# Designing an antibody against a Mycobacteriales helicase

The target is a superfamily II DNA helicase from Mycobacteriales, possibly a single domain of it.

Target sequence: MAEVFVIDRILTKPGQTRRFVDRYLAEYAPGARERGMTLQNVLVSPPIWFDDQSNTVTITWSLPSPLAWWQMTWQGRPDATVGQWWSAIDELVVERTRSVAAAAHDVDALCGEATDV

Starting antibody Fv, numbered sequentially along each chain: VH: EVQLVESGGGLVQPGGSLRLSCAASGFTISDKIIHWVRQAPGKGLEWVAKIEVAKNKKYYADSVKGRFTISADTSKNTAYLQMNSLRAEDTAVYYCSRQRITLLGVYFAYWGQGTLVTVSS VL: DIQMTQSPSSLSASVGDRVTITCRASQDIGNDLAWYQQKPGKAPKLLIYSASRLASGVPSRFSGSRSGTDFTLTISSLQPEDFATYYCQQFYSYGPFTFGQGTKVEIK

Folding the sequences together gives this model.
Amino acid sequence: MAEVFVIDRILTKPGQTRRFVDRYLAEYAPGARERGMTLQNVLVSPPIWFDDQSNTVTITWSLPSPLAWWQMTWQGRPDATVGQWWSAIDELVVERTRSVAAAAHDVDALCGEATDV
Amino acid sequence: EVQLVESGGGLVQPGGSLRLSCAASGFTISDKIIHWVRQAPGKGLEWVAKIEVAKNKKYYADSVKGRFTISADTSKNTAYLQMNSLRAEDTAVYYCSRQRITLLGVYFAYWGQGTLVTVSS
Amino acid sequence: DIQMTQSPSSLSASVGDRVTITCRASQDIGNDLAWYQQKPGKAPKLLIYSASRLASGVPSRFSGSRSGTDFTLTISSLQPEDFATYYCQQFYSYGPFTFGQGTKVEIK
């Protein structure tokens, strides 16, 4: 099965980027790993810890298959502590999005109606 | 072709037991998720149980928890539903189904023909 | 648990009619819904997945749509073979994957 990526894009409030990254890795990431996600990278743009400006933080996770993505999603949806963490961290955040992605060469297989033999 | 064939249904008294089988052909169940869904006569569909075969993880509807056990034998390519402490309200046609998962959606694409379980004195 | 409420519970229609069946979820479930057709004495058959995507081999007269928590199955021109009971099912919450109670379509 084709690998699936989950990408968090976070625009931080001015001066809050290091605090956001530290809390994300210490508080959110352990539960995300327990739900089956593998952390691929955490990128800060521009690559400066501003005192008084915002950064964009891009975090990429991977999962080995669409099944793993659904299992991760179904574990997270009923867990109120996941939503509560995101609500709390929003004090450091201007805006955030989460997207799902795959390698371009895998898209047809992931989106098509495959027939099992 | 992908097929699922249920067997093991029949007439049983309240408090009795039956074991249903779901024999798969055209695919291997080892990395699949198999469900049991039942339908009482003249009624709608009710999800009963599922097994994630690779991880041997099992889930049950509240109405059957503690009484029913789902299992799989990959060497026979067959899933099972052990039904104990049967009640009249368990009377139904029991279907097995294979869950299909794509990134776009989840659905039950493959169903067996069903096997009738009647719980009556 | 997520409740799926279908309406109507039954309907009668003539060949050629446009038939609309509705399923309402008790909470937001996104597009995580499938539609099934079941004929008497047979197993259910998948028609629609992801709320609006037509399953392979299903005639194009079937379509699905979503507005908020309301999901609609439409048969644009009812055919004799479309007599059946139709069920929706949600896949938003992992177990139980609850079904609607069904809608029986009968010919006049």

All structures and binding outcomes described here are computed, and none is measured.

## Variant 1

Q: What does light-chain F91Y, in CDR-L3, do?

A: It is expected to help. Y91 keeps the backbone hydrogen bond to target W74 and adds contact with target W70, plausibly because the hydroxyl extends the ring's reach. Heavy-chain I101 loses W70, while heavy-chain L103 gains target P66 and C111. This variant becomes the parent sequence.

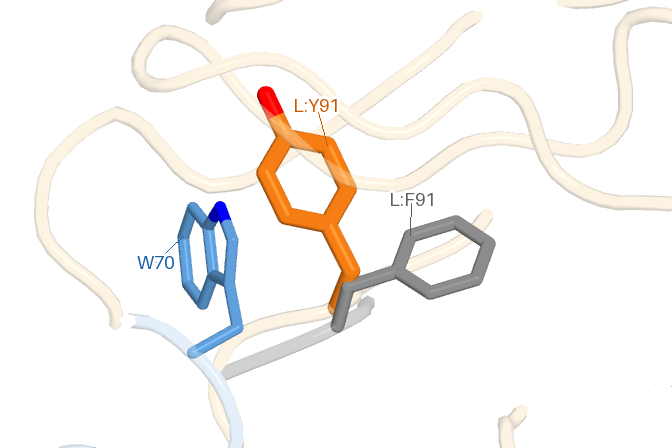
Light-chain F91Y beside target W70, with the old side chain gray, the new one orange and target residues blue. The close-ups each come from a single predicted structure, whose polar contacts are dashed; the discussion ignores those that don't recur across predictions.

## Variant 2

Q: How does heavy-chain R100I fare with light-chain Y91V and Y94K?

A: The combination is expected to hurt badly. In CDR-H3, I100 touches target D116 but cannot replace arginine's salt bridge to it or its hydrogen bond to the target E113 backbone. V91 loses target W70, while K94 still meets target W74. Either loss could matter, and the parent sequence stays.

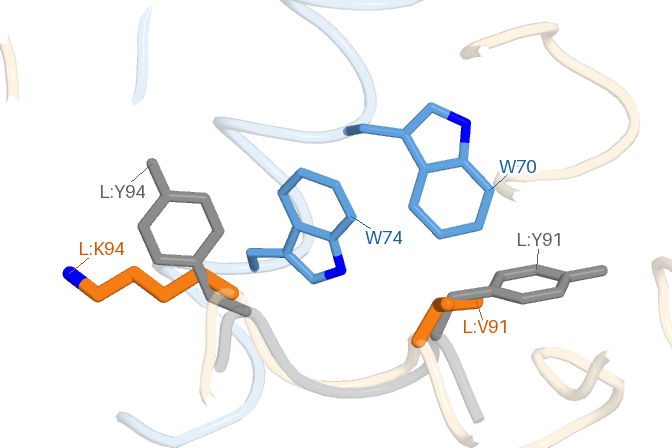
Light-chain Y91V and Y94K with target W70 and W74.

## Variant 3

Q: What about heavy-chain V106E with light-chain Y91M and Y94L?

A: These are expected to hurt severely and are dropped. No reliable binding arrangement emerges. All three original residues lie against target W70 or W74, so placing a charge there while removing aromatic rings probably suits this greasy surface poorly.

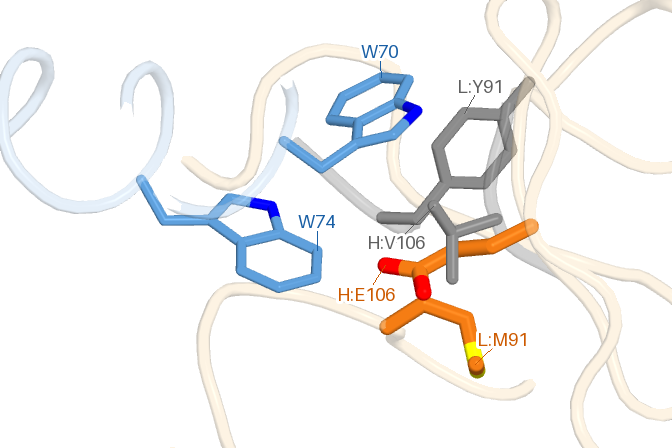
Heavy-chain V106E and light-chain Y91M with target W70 and W74.

## Variant 4

Q: What follows from heavy-chain L103F, in CDR-H3?

A: Phenylalanine is expected to hurt, so leucine stays. L103 nestles among target V4, P66, W69, V100, L110 and C111. F103 keeps the backbone hydrogen bond to L110 but packs only against W69 and V100. A flat, rigid ring seems to fit this hydrophobic pocket less well than a branched chain.

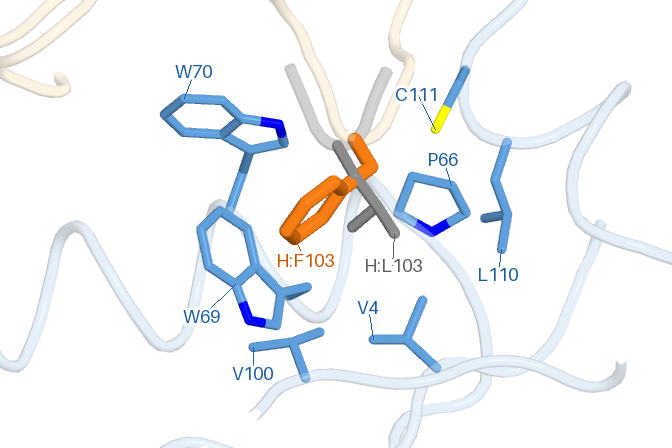
Heavy-chain L103F among target V4, P66, W69, W70, V100, L110 and C111.

## Variant 5

Q: What is the effect of heavy-chain Q99M, also in CDR-H3?

A: Predicted binding is about unchanged, and the parent sequence stands. Glutamine only grazes target D116, whereas methionine rests against the terminal target V117 and pairs with its backbone. Heavy-chain K32 and R98 also reach V117. Losses may cancel these gains, including R98's salt bridge to D116 and heavy-chain L103's backbone bond to target L110.

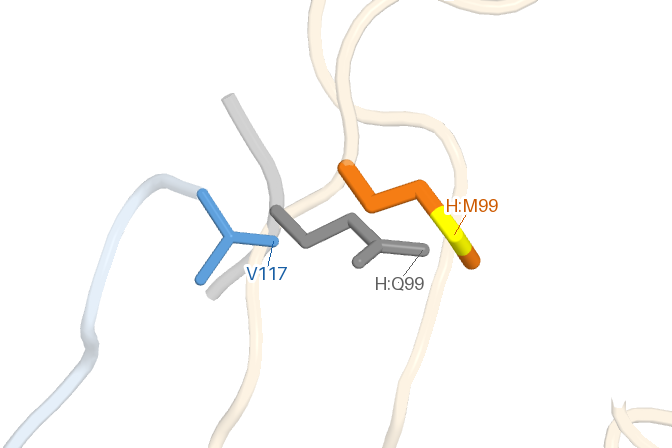
Heavy-chain Q99M beside target V117.

## Variant 6

Q: What if heavy-chain Q99M accompanies light-chain A55Q and F97L?

A: Together they are expected to help, and all enter the parent sequence. The antibody shifts, and M99 again bonds to the target V117 backbone. Position 55, in CDR-L2, gives up a marginal touch of target E113, and position 97, in CDR-L3, leaves target W74. Since Q99M alone is neutral, at least one light-chain change probably contributes, perhaps by letting the loops settle differently.

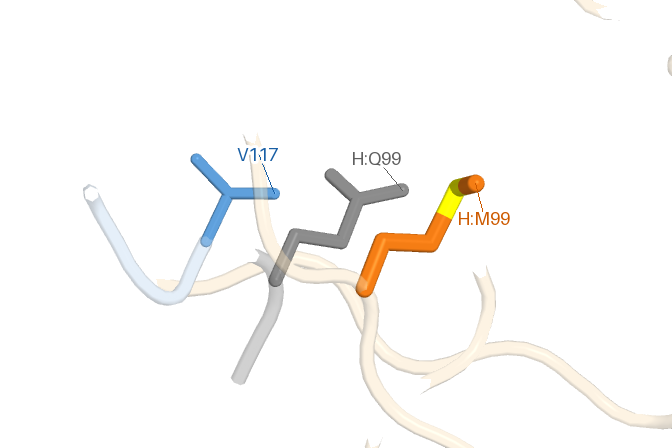
Heavy-chain Q99M next to target V117.

## Variant 7

Q: How does heavy-chain I33S, in CDR-H1, compare?

A: It is expected to hurt and is set aside. Isoleucine presses against target V117, but small, polar serine makes no lasting contact. Heavy-chain M99 also loses its backbone bond to V117, and heavy-chain R98 loses contacts with target D116. Hydrophobic bulk here appears to steady the target's tail.

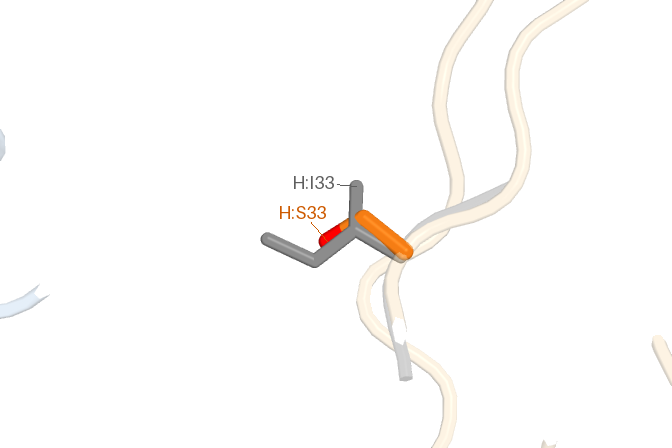
Heavy-chain I33S, with the old binder laid onto the new pose and no target residue close enough to draw.

## Variant 8

Q: What does light-chain G95P, in CDR-L3, bring?

A: Proline is expected to help and joins the parent sequence. Neither residue touches the target consistently. Heavy-chain M99 gains packing with target V117, while light-chain Y92 loses a backbone bond to target W74. These contacts do not clearly explain the result; proline may stiffen the loop in a useful shape.

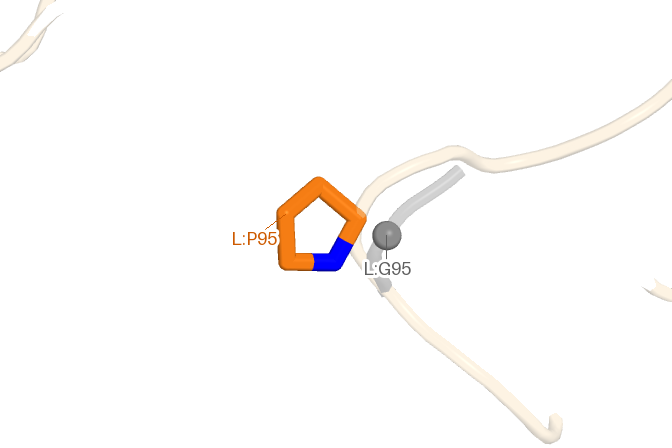
Light-chain G95P, with no target residue close enough to draw.

## Variant 9

Q: What happens with light-chain D32Y, in CDR-L1?

A: This change is expected to hurt, so aspartate remains. D32 touches target W70 and forms a salt bridge with target R77. Tyrosine contacts both but lacks the charge, and heavy-chain L103 loses its backbone bond to W70. The charge pairing seems worth more than added surface.

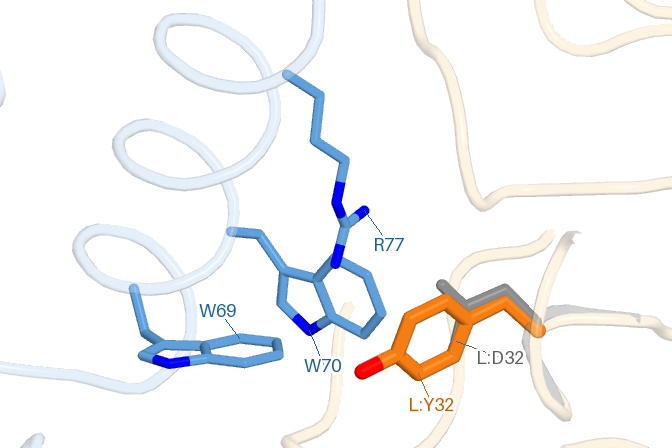
Light-chain D32Y with target W69, W70 and R77.

## Variant 10

Q: How do heavy-chain R100V, T102S and L103K perform together?

A: The trio is expected to hurt and is not kept. V100 loses the salt bridge to target D116, though heavy-chain R98 picks one up. S102 preserves threonine's contacts with target W70 and A114. K103 brings charge to the hydrophobic pocket and loses target V4, P66 and L110. Positions 100 and 103 are the likelier causes, but neither is isolated.

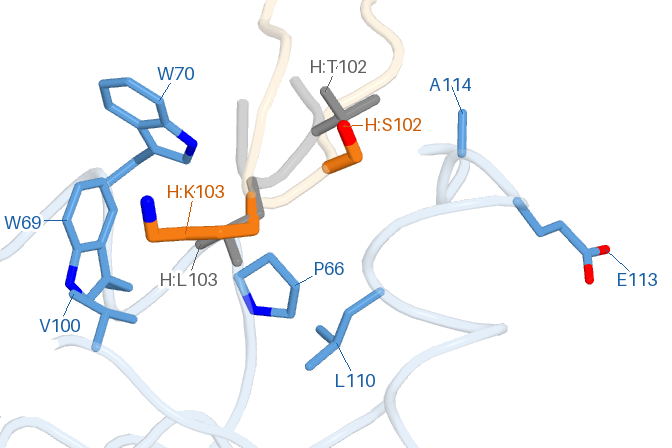
Heavy-chain L103K and T102S with target P66, W69, W70, V100, L110, E113 and A114.

## Variant 11

Q: What does light-chain Y91Q do?

A: Glutamine is expected to hurt greatly, and tyrosine stays. The backbone bond to target W74 survives, but contact with target W70 disappears. Heavy-chain I33 and M99 also lose packing with target V117, and heavy-chain I101 with W74. This lone change suggests that the ring supports the wider interface.

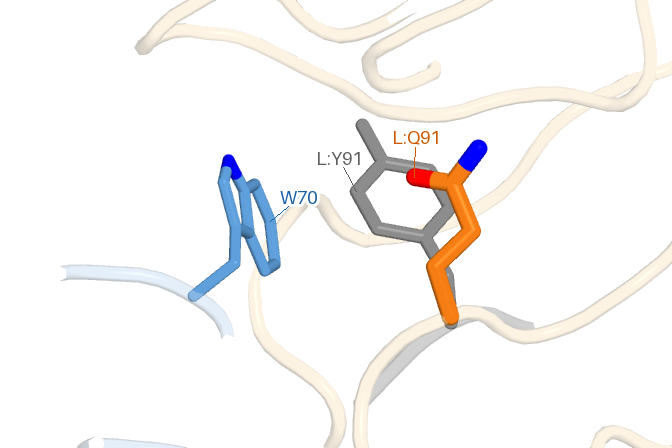
Light-chain Y91Q beside target W70.

## Variant 12

Q: What comes of heavy-chain I101P and Y110R with light-chain Y91D?

A: They are expected to hurt heavily and are discarded. The complex cannot be modelled with confidence. In the parent sequence, I101 touches target L67, W70, W74 and V117 and bonds to the target T115 backbone, while Y110 hydrogen-bonds to target D116. Proline lacks a backbone NH, and Y91D removes the ring beside W70, so several causes are plausible.

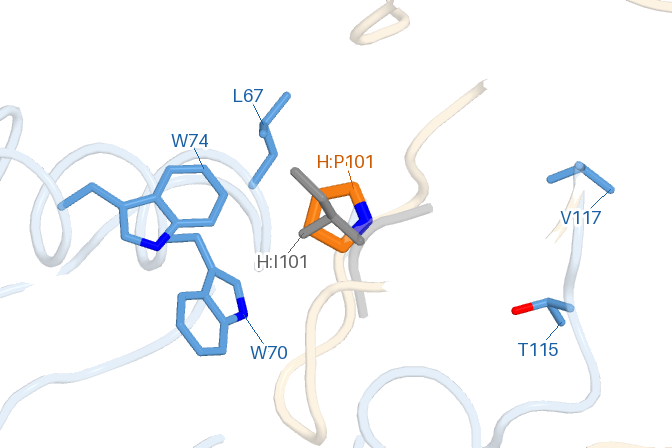
Heavy-chain I101P with target L67, W70, W74, T115 and V117.

## Variant 13

Q: How do heavy-chain M99W and V106L fare with light-chain Y92N?

A: This set is expected to hurt substantially, leaving the parent sequence in place. W99 trades target V117 for target W74, and heavy-chain R98 loses its bonds to the tail's backbone. L106 still meets target W70 and W74. N92, in CDR-L3, keeps target R77 and adds a backbone bond to W74. The loosened tail may be responsible, though the changes cannot be separated.

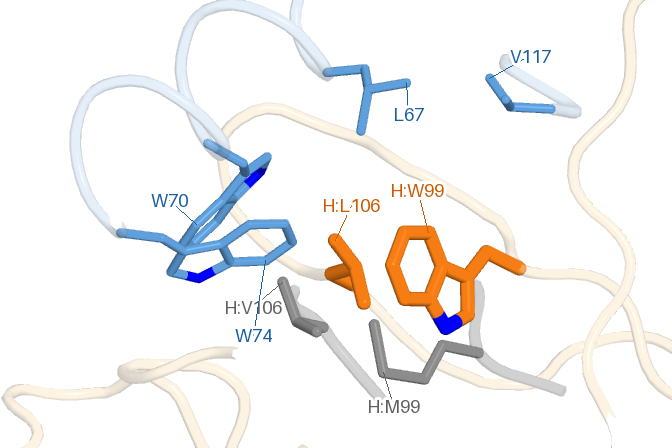
Heavy-chain M99W and V106L with target L67, W70, W74 and V117.

## Variant 14

Q: What about heavy-chain M99Y with light-chain D32M and Y92W?

A: A large drop in binding is expected, and none is retained. Y99 scarcely reaches target V117, M32 forfeits the salt bridge to target R77, and W92 keeps tyrosine's R77 contacts. Heavy-chain I101 also slips off target W70 and W74. The damage may be cumulative.

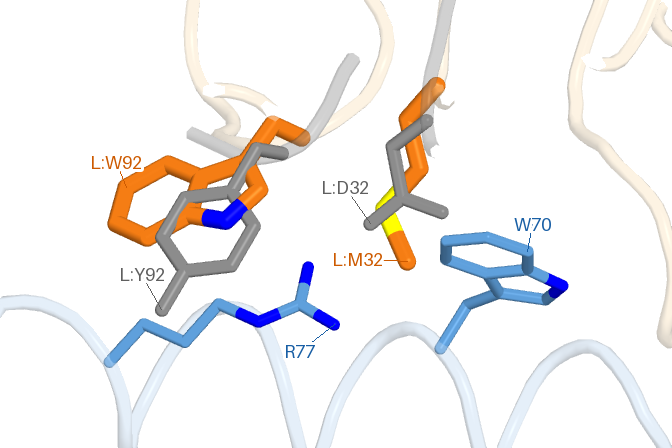
Light-chain D32M and Y92W with target W70 and R77.

## Variant 15

Q: What is the effect of light-chain Y92L?

A: Leucine is expected to hurt and is not adopted. It still touches target R77 but loses the backbone hydrogen bond to it. A flat ring may lie better against arginine's positively charged group.

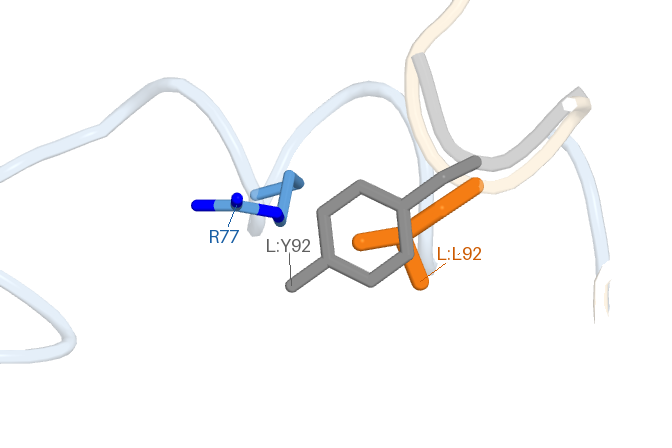
Light-chain Y92L beside target R77.

## Variant 16

Q: How does light-chain Y92F compare?

A: It is expected to make little difference, so the parent sequence stays. Phenylalanine retains both the packing and the backbone bond with target R77, suggesting that the hydroxyl is dispensable here.

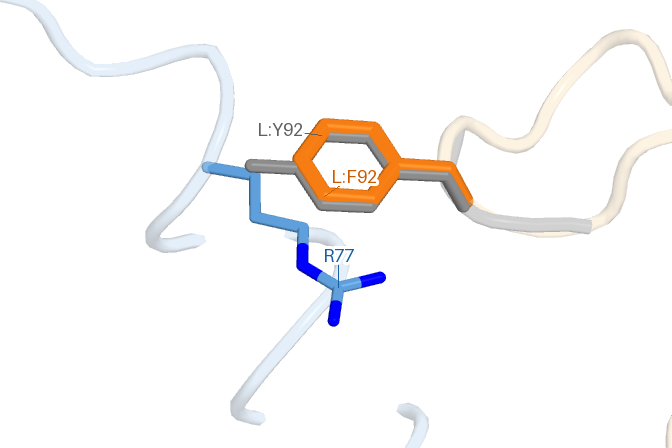
Light-chain Y92F beside target R77.

## What this target wants

The best design is variant 8, carrying heavy-chain Q99M and light-chain A55Q, F91Y, G95P and F97L. It is predicted to bind far better than the start, with a confidently modelled interface.

Final sequence: VH: EVQLVESGGGLVQPGGSLRLSCAASGFTISDKIIHWVRQAPGKGLEWVAKIEVAKNKKYYADSVKGRFTISADTSKNTAYLQMNSLRAEDTAVYYCSRMRITLLGVYFAYWGQGTLVTVSS VL: DIQMTQSPSSLSASVGDRVTITCRASQDIGNDLAWYQQKPGKAPKLLIYSASRLQSGVPSRFSGSRSGTDFTLTISSLQPEDFATYYCQQYYSYPPLTFGQGTKVEIK

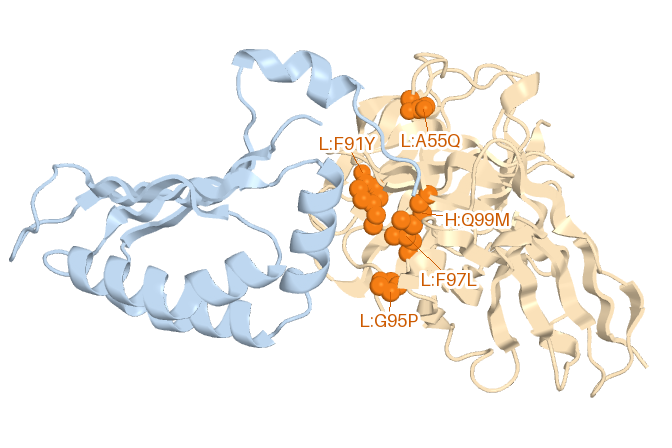
The final complex, with the target pale blue, the binder pale orange and side chains that differ from the start as orange spheres.

Around the target's helical W70 and W74, the predictions favor a hydrophobic, aromatic surface, above all tyrosine at light-chain 91. Heavy-chain I101 and V106 and light-chain Y94 complete it, though these are changed only in combinations. The neighboring pocket prefers leucine at heavy-chain 103. Target R77 is best met by aspartate at light-chain 32 and tyrosine or phenylalanine at light-chain 92, with proline favored nearby at 95.

Along the target's tail, the favored design surrounds D116 with heavy-chain R98, R100 and Y110, and V117 with heavy-chain I33 and M99.

The predictions argue against losing the ring at light-chain 91, the charge at light-chain 32 or the bulk at heavy-chain 33, and against phenylalanine at heavy-chain 103. On the weaker evidence of combined changes, they also discourage charges in the hydrophobic patches, large rings at heavy-chain 99 and removing heavy-chain R100.